# Mutating a minibinder against an OB-fold protein

The binder covered a patch of strands and flanking loops on an OB-fold domain-containing protein from Alphaproteobacteria. This surface mixed aromatic and aliphatic side chains with exposed backbone and several arginines.

Target sequence: MTEIRLPPDALLHLVTDRWTEPFWAAAREHRLTAARCAGCATYRMPPTPFCPRCHAQALDWPTLSGRGTLYSFTVVRRLAMAGAEAHLPYVPCVVTPDDAPDVRLISCLVGCTTDRIRIGMALHVGWHDRPDGITTHHFRPREPS

Starting binder, 66 residues in three helices: MSKMEEFLELAKETAKENPGDISDEEFEETAKELAEQFKKGTYRPSLDMTKKQEAAAALAYFFFAQ

Computed backbone of the complex, before any changes:
Amino acid sequence: MTEIRLPPDALLHLVTDRWTEPFWAAAREHRLTAARCAGCATYRMPPTPFCPRCHAQALDWPTLSGRGTLYSFTVVRRLAMAGAEAHLPYVPCVVTPDDAPDVRLISCLVGCTTDRIRIGMALHVGWHDRPDGITTHHFRPREPS
Amino acid sequence: MSKMEEFLELAKETAKENPGDISDEEFEETAKELAEQFKKGTYRPSLDMTKKQEAAAALAYFFFAQ
């Protein structure tokens, strides 16, 4: 069994633009959000300028509970950089937020060993506050209540 | 070695660890196509994508999201 590591900050090259800024602003407050069309409530993540259903541009960004379900994952065991061992293995994943099930959020999984990963496992959002002021999300197994 | 070639080598390794609803070869082809979409900024999730194809998207995101 191998403990899952957080990938290095360098792999998360965040390009903030007018369409994604609300997501990252909320992340700095440790709030998970998703773009929802203000006209028809269709989620579009990542946000695009126009709603695929009604073509409106306006978005709102409801705050999600932070609970999710593991939809898919892959285990990465190789990283071409110095000090790679501290960040391996890492696990890119896709999470379905429990209160926005049409959203497929790309994230990474931490907080367990690779042999414990199960499609459909219950997750909750965690946050990594980087020294440069960017906050990134990840997910970890949700403890039974 | 080009960045795409490095990615495809990684995709081959990870396909073996994600048995699923498509072949390893289909996983690699999907990963390449998604990588191109991420590089162009045209990636969009689809309800038609399988779990293994979604895993390929996450892999490409972490490799090409620049």
């Amino acid at each position: 069994m191998t403990e899952i590591r957080l990938p290095p900050d360098a792999l998360l090259h965040l390009v903030t633009d007018r369409w994604t800024e609300p997501f990252w602003a909320a992340a700095r407050e440790h709030r998970l959000t998703a773009a929802r069309c203000a006209g028809c409530a269709t989620y579009r993540m990542p946000p695009t300028p126009f709603c695929p259903r009604c073509h409106a541009q306006a978005l709102d960004w409801p705050t999600l509970s932070g609970r999710g379900t593991l939809y898919s994952f892959t285990v990465v065991r190789r990283l071409a950089m110095a000090g790679a061992e501290a960040h391996l293995p890492y696990v890119p994943c896709v999470v379905t937020p429990d209160d926005a099930p049409d959203v497929r959020l790309i994230s990474c999984l931490v907080g367990c060993t690779t042999d414990r990963i199960r499609i459909g496992m219950a997750l909750h959002v965690g946050w990594h506050d980087r020294p440069d002021g960017i906050t990134t999300h990840h997910f970890r197994p949700r403890e039974p209540s | 070695m080009s960045k795409m070639e490095e990615f495809l080598e990684l995709a081959k390794e990870t396909a073996k660890e994600n048995p699923g609803d498509i072949s390893d070869e289909e996983f690699e082809e999907t990963a390449k196509e998604l990588a191109e979409q991420f590089k162009k900024g045209t990636y969009r999730p689809s309800l038609d994508m399988t779990k293994k194809q979604e895993a390929a998207a996450a892999l490409a995101y972490f490799f090409f999201a620049q």

All structures and binding effects described here were computed, not measured. Each candidate was made from, and compared with, the best design so far, called the reference.

## K51P and F62Y

In binder helix 3, K51 lay against target Y71 and I119, and F62 against target P7, L12, Y90, P92, S107 and C108. Due to K51P and F62Y, the predicted interaction was reinforced, and this candidate became the reference.

P51 kept the Y71 contact and a backbone hydrogen bond to target S72, while Y62 stayed in the same pocket. Proline may have stiffened the start of the helix, although neither mutation was tested alone.

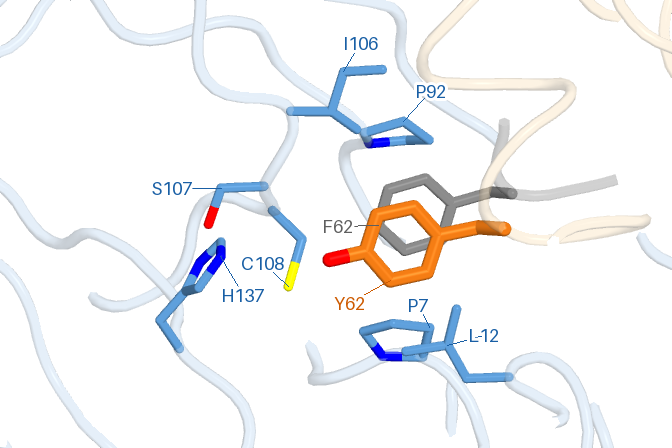
F62Y beside target P7, L12, S107 and C108, with the old side chain gray, the new one orange and target residues blue. Each close-up shows one of several predicted models, with close polar atoms joined by dashes; a bond that most other predictions lack is treated as absent in the text.

## P51K and E54P

Binder P51 and E54 both touched target Y71, and E54 formed a salt bridge with target R104. Swapping in P51K and E54P left a far weaker predicted binder.

No reliable binding arrangement emerged. Lysine had been tolerated in the starting design, so suspicion fell on P54, which removed the charge and could have distorted the helix.

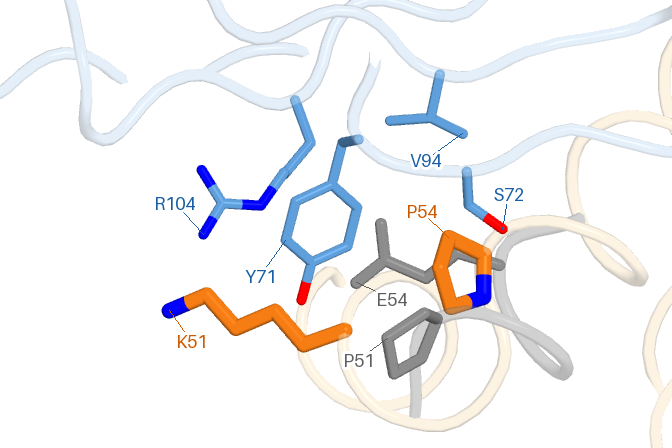
E54P and P51K with target Y71, S72, V94 and R104.

## T14N and A65G

T14, in binder helix 1, rested on target T74, while A65, in the tail, grazed target H13. Introducing T14N and A65G raised the predicted affinity, and both were carried forward.

N14 hydrogen-bonded to T74 and the backbone of target V75, whereas G65 remained peripheral. An amide reaching exposed backbone offered a plausible explanation, though glycine may have contributed.

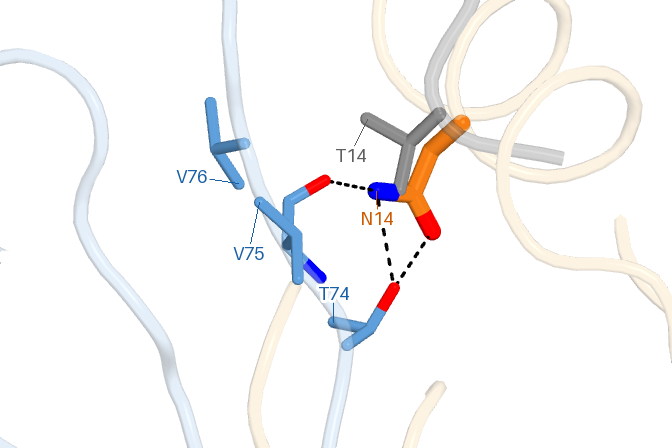
T14N with target T74, V75 and V76.

## F63V

F63, in binder helix 3, only brushed target L11 and L79. With F63V present, the modelled hold on the target loosened greatly.

Valine made no persistent target contact. Losing such slight contacts hardly explained the result; the ring may have supported the binder's own fold.

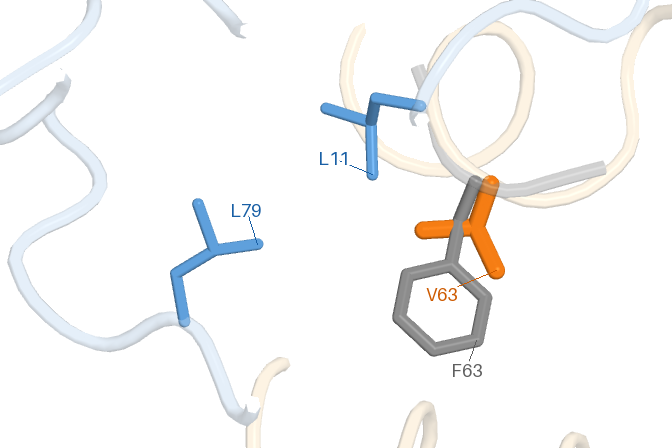
F63V with target L11 and L79.

## L10D and G65T

Binder L10, in helix 1, lightly touched target V76 and R78, and G65 skimmed target L12 and H13. Due to L10D and G65T, the predicted interaction was severely undermined.

The candidate could not be placed with confidence. Aspartate may have disrupted a hydrophobic helix face, or threonine may have constrained the tail.

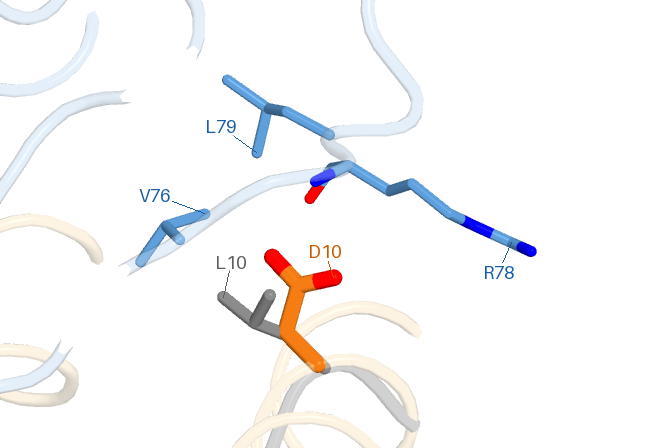
L10D with target V76, R78 and L79, the variant laid onto the earlier design's pose.

## P51L and Y62L

Binder P51 met target Y71, while Y62 filled its pocket and by now hydrogen-bonded to the backbone of target C108. Swapping in P51L and Y62L gave a much weaker binder in the prediction.

L51 preserved proline's contacts, but L62 lost the hydrogen bond and its contacts with target P7 and S107. Leucine probably filled the pocket less well than a ring, though losing proline could also have mattered.

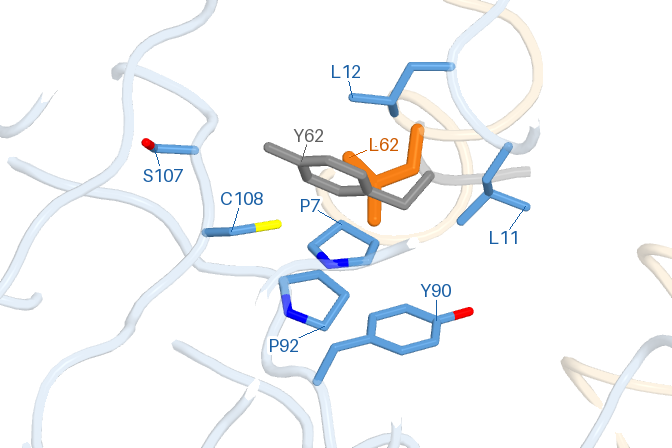
Y62L with target P7, L11, L12, Y90, P92 and C108.

## L59M and Y62F

L59, in binder helix 3, sat against target T74, and Y62 bonded to the target C108 backbone. Introducing L59M and Y62F sharply lowered the computed affinity.

M59 shifted from T74 to target V76, while F62 retained most pocket contacts without the hydrogen bond. Phenylalanine had fitted there originally, making methionine the likelier cause.

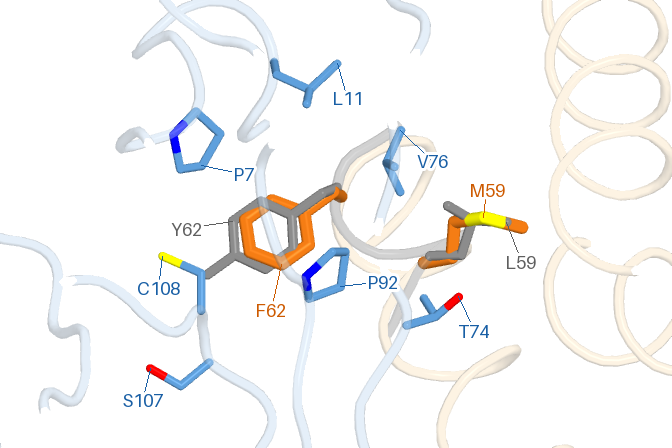
Y62F and L59M with target P7, T74, V76, P92 and C108.

## L10Y and N18Q

Binder L10 grazed target V76 and R78, and N18, in the loop after helix 1, hydrogen-bonded to target T74 and the V75 backbone. With L10Y and N18Q present, the predicted hold loosened.

Y10 bonded to the R78 backbone and Q18 to the target F73 backbone. However, binder N14 lost its V75 bond and binder E13 its R78 salt bridge, suggesting that the larger side chains displaced useful interactions.

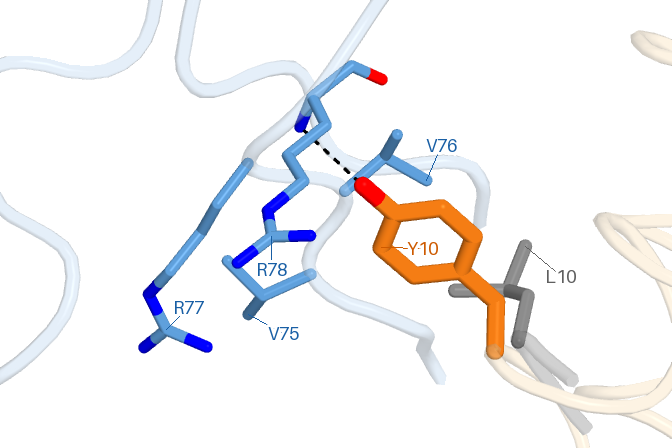
L10Y with target V76, R77 and R78, the old binder laid onto the new pose.

## P51I

Binder P51 leaned on target Y71 and made a backbone bond to target S72. Due to P51I, the modelled interaction was undermined.

Isoleucine kept both and added contact with S72, so local contacts did not explain the decline. This single mutation supported the inference that proline's rigidity was useful.

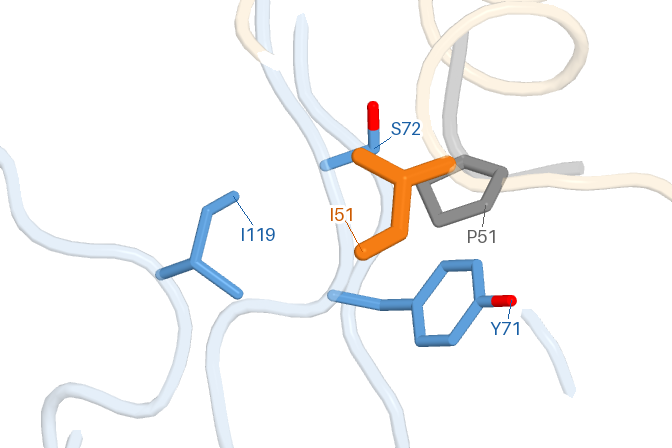
P51I with target Y71, S72 and I119.

## L59E and G65T

Binder L59 contacted target T74, and G65 lay lightly against target L12 and H13. Swapping in L59E and G65T was predicted to leave a far weaker binder.

The prediction settled on no dependable complex. Burying a carboxylate in place of leucine was probably costly, but T65 had now appeared in both this and another unplaced candidate.

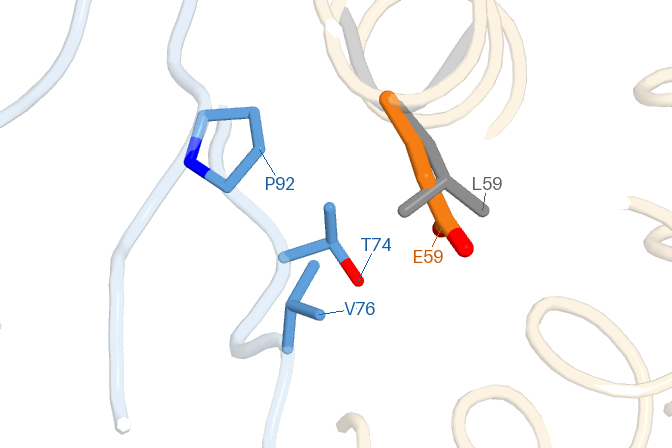
L59E with target T74, V76 and P92.

## N18A and Y62F

Binder N18 hydrogen-bonded to target T74 and V75, and Y62 to target C108. Introducing N18A and Y62F kept the predicted affinity about the same, and the reference stood.

A18 scarcely reached target F73 and T74, while F62 still filled the pocket. Neither the amide nor the hydroxyl appeared essential, although new contacts from binder E17 and P19 may have compensated.

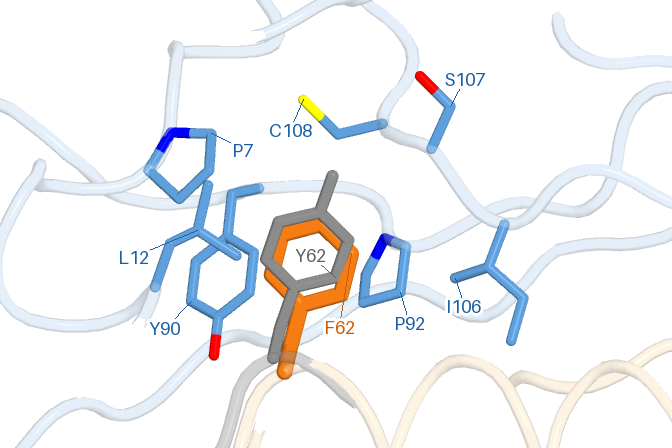
Y62F with target P7, L12, Y90, P92, S107 and C108.

## F38Y and A55Q

F38, in binder helix 2, brushed target I106, and A55, in helix 3, lay near target S72, F73 and T74. With F38Y and A55Q present, the computed hold loosened.

Y38 remained marginal, while Q55 hydrogen-bonded to S72 and the F73 backbone. Binder Y43, P45 and A58 each lost a contact, hinting that glutamine wedged the surfaces apart.

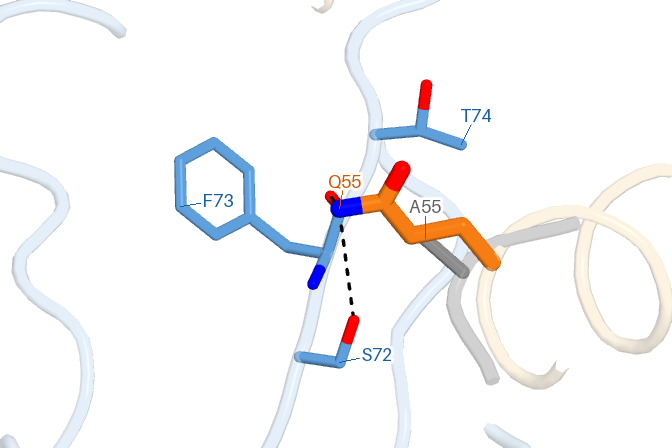
A55Q with target S72, F73 and T74.

## Y61Q

Y61, in binder helix 3, spanned target L12 and I106. Due to Y61Q, the predicted interaction was badly undermined.

Glutamine touched I106 but no longer reached L12. A flexible polar side chain was presumably a poor substitute for a broad ring over these hydrophobic residues.

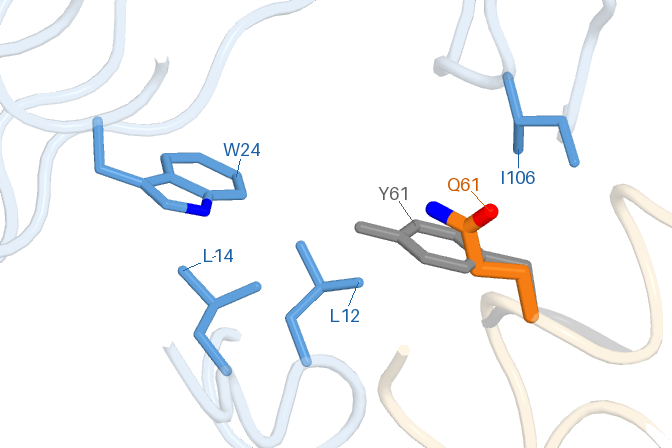
Y61Q with target L12, L14, W24 and I106.

## F38R and A55N

Binder F38 was in slight contact with target I106, as was A55 with target S72 through T74. Swapping in F38R and A55N left a weaker predicted binder.

R38 stayed peripheral. N55 bonded much as glutamine had, and binder Y43 and P45 again lost contacts, while P51 lost its S72 bond. Crowding at 55 fitted both candidates, but each also changed F38.

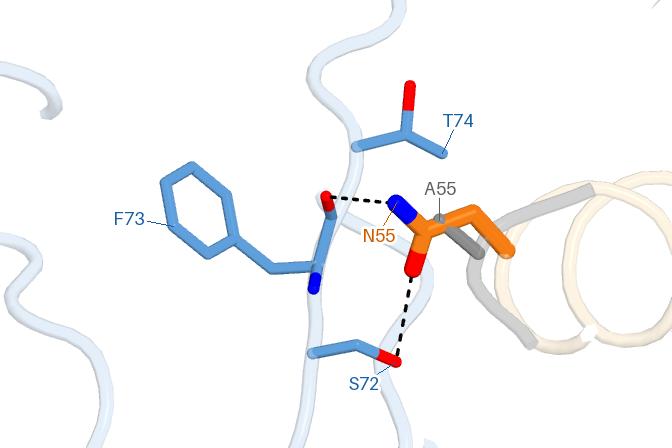
A55N with target S72, F73 and T74.

## N14Y and E54R

Binder N14 hydrogen-bonded to target T74 and V75, and E54 rested against target Y71. Introducing N14Y and E54R greatly lowered the modelled affinity.

No credible placement was found. Tyrosine may have been too bulky at 14, or arginine may have been repelled by target R104.

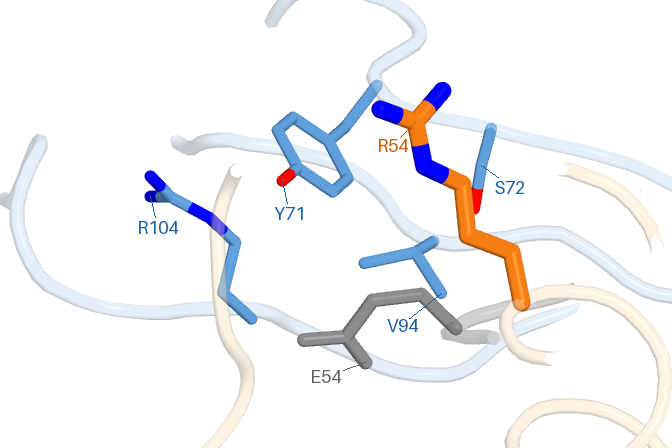
E54R with target Y71, S72, V94 and R104.

## L59F

Binder L59 nestled against target T74. With L59F present, the predicted hold loosened dramatically.

Like methionine, phenylalanine traded T74 for target V76. The site apparently required leucine's shape as well as its hydrophobicity.

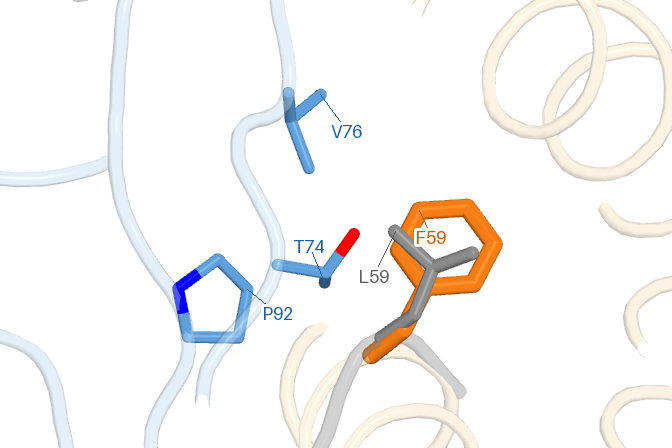
L59F with target T74, V76 and P92.

## L47Y and Q66E

Binder loop residue L47 grazed target R104, and terminal Q66 skimmed target H13, L14 and V15. With L47Y and Q66E, the computed interaction was essentially undisturbed, and neither was retained.

Both replacements stayed at the margins, which probably explained the tolerance. Elsewhere, binder E9 gained a salt bridge to target R78 as N14 and N18 lost their bonds to target T74.

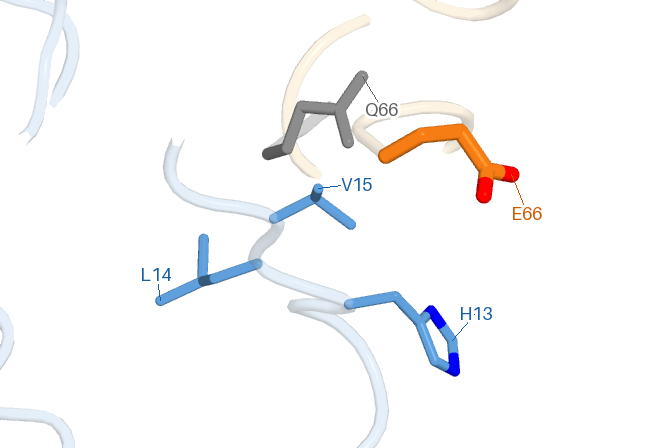
Q66E with target H13, L14 and V15.

## E17N

E17, in binder helix 1, made only glancing contact with target R77. Swapping in E17N left a stronger predicted binder, which became the reference.

N17 lay against target F73. Binder E9 paired with target R78, N14 with V75 and N18 with S72, while the N14 and N18 bonds to T74 disappeared. The shorter, neutral side chain may have let helix 1 settle better, though the preceding candidate showed similar shifts without a gain.

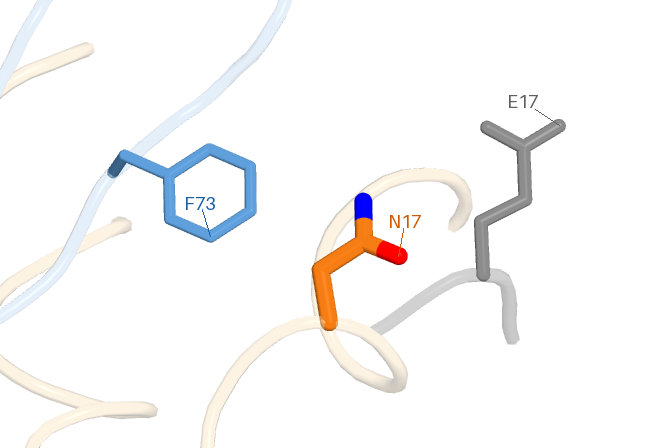
E17N with target F73, the old binder laid onto the new pose.

## What the predictions favored

The best design carried T14N, E17N, K51P, F62Y and A65G. It was predicted to bind far better than the start, through a confidently modelled interface.

Final binder: MSKMEEFLELAKENAKNNPGDISDEEFEETAKELAEQFKKGTYRPSLDMTPKQEAAAALAYYFFGQ

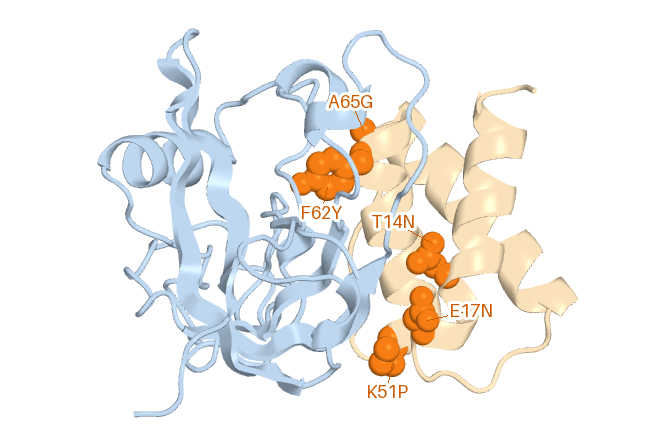
The whole final complex, with the target pale blue, the binder pale orange and side chains that differ from the start as orange spheres.

Binder helix 3 carried the core of the interface. The predictions favored proline at 51 against target Y71, leucine at 59 against target T74, tyrosine at 61 across target L12 and I106, and phenylalanine at 63. Evidence from paired mutations also favored glutamate at 54 near target R104, a small residue at 55, and either tyrosine or phenylalanine at 62, in the pocket around target P7, L12 and P92.

In binder helix 1, the predictions favored asparagine at 17 and, less certainly, asparagine at 14 and leucine at 10, facing target F73 through R78. Positions 47 and 66 appeared permissive. They argued against replacing L59 or the rings at 61 and 63 and, more tentatively, against proline or arginine at 54, bulk at 55 and threonine at 65. Added hydrogen bonds did not reliably help when they came with larger side chains that disturbed neighboring contacts.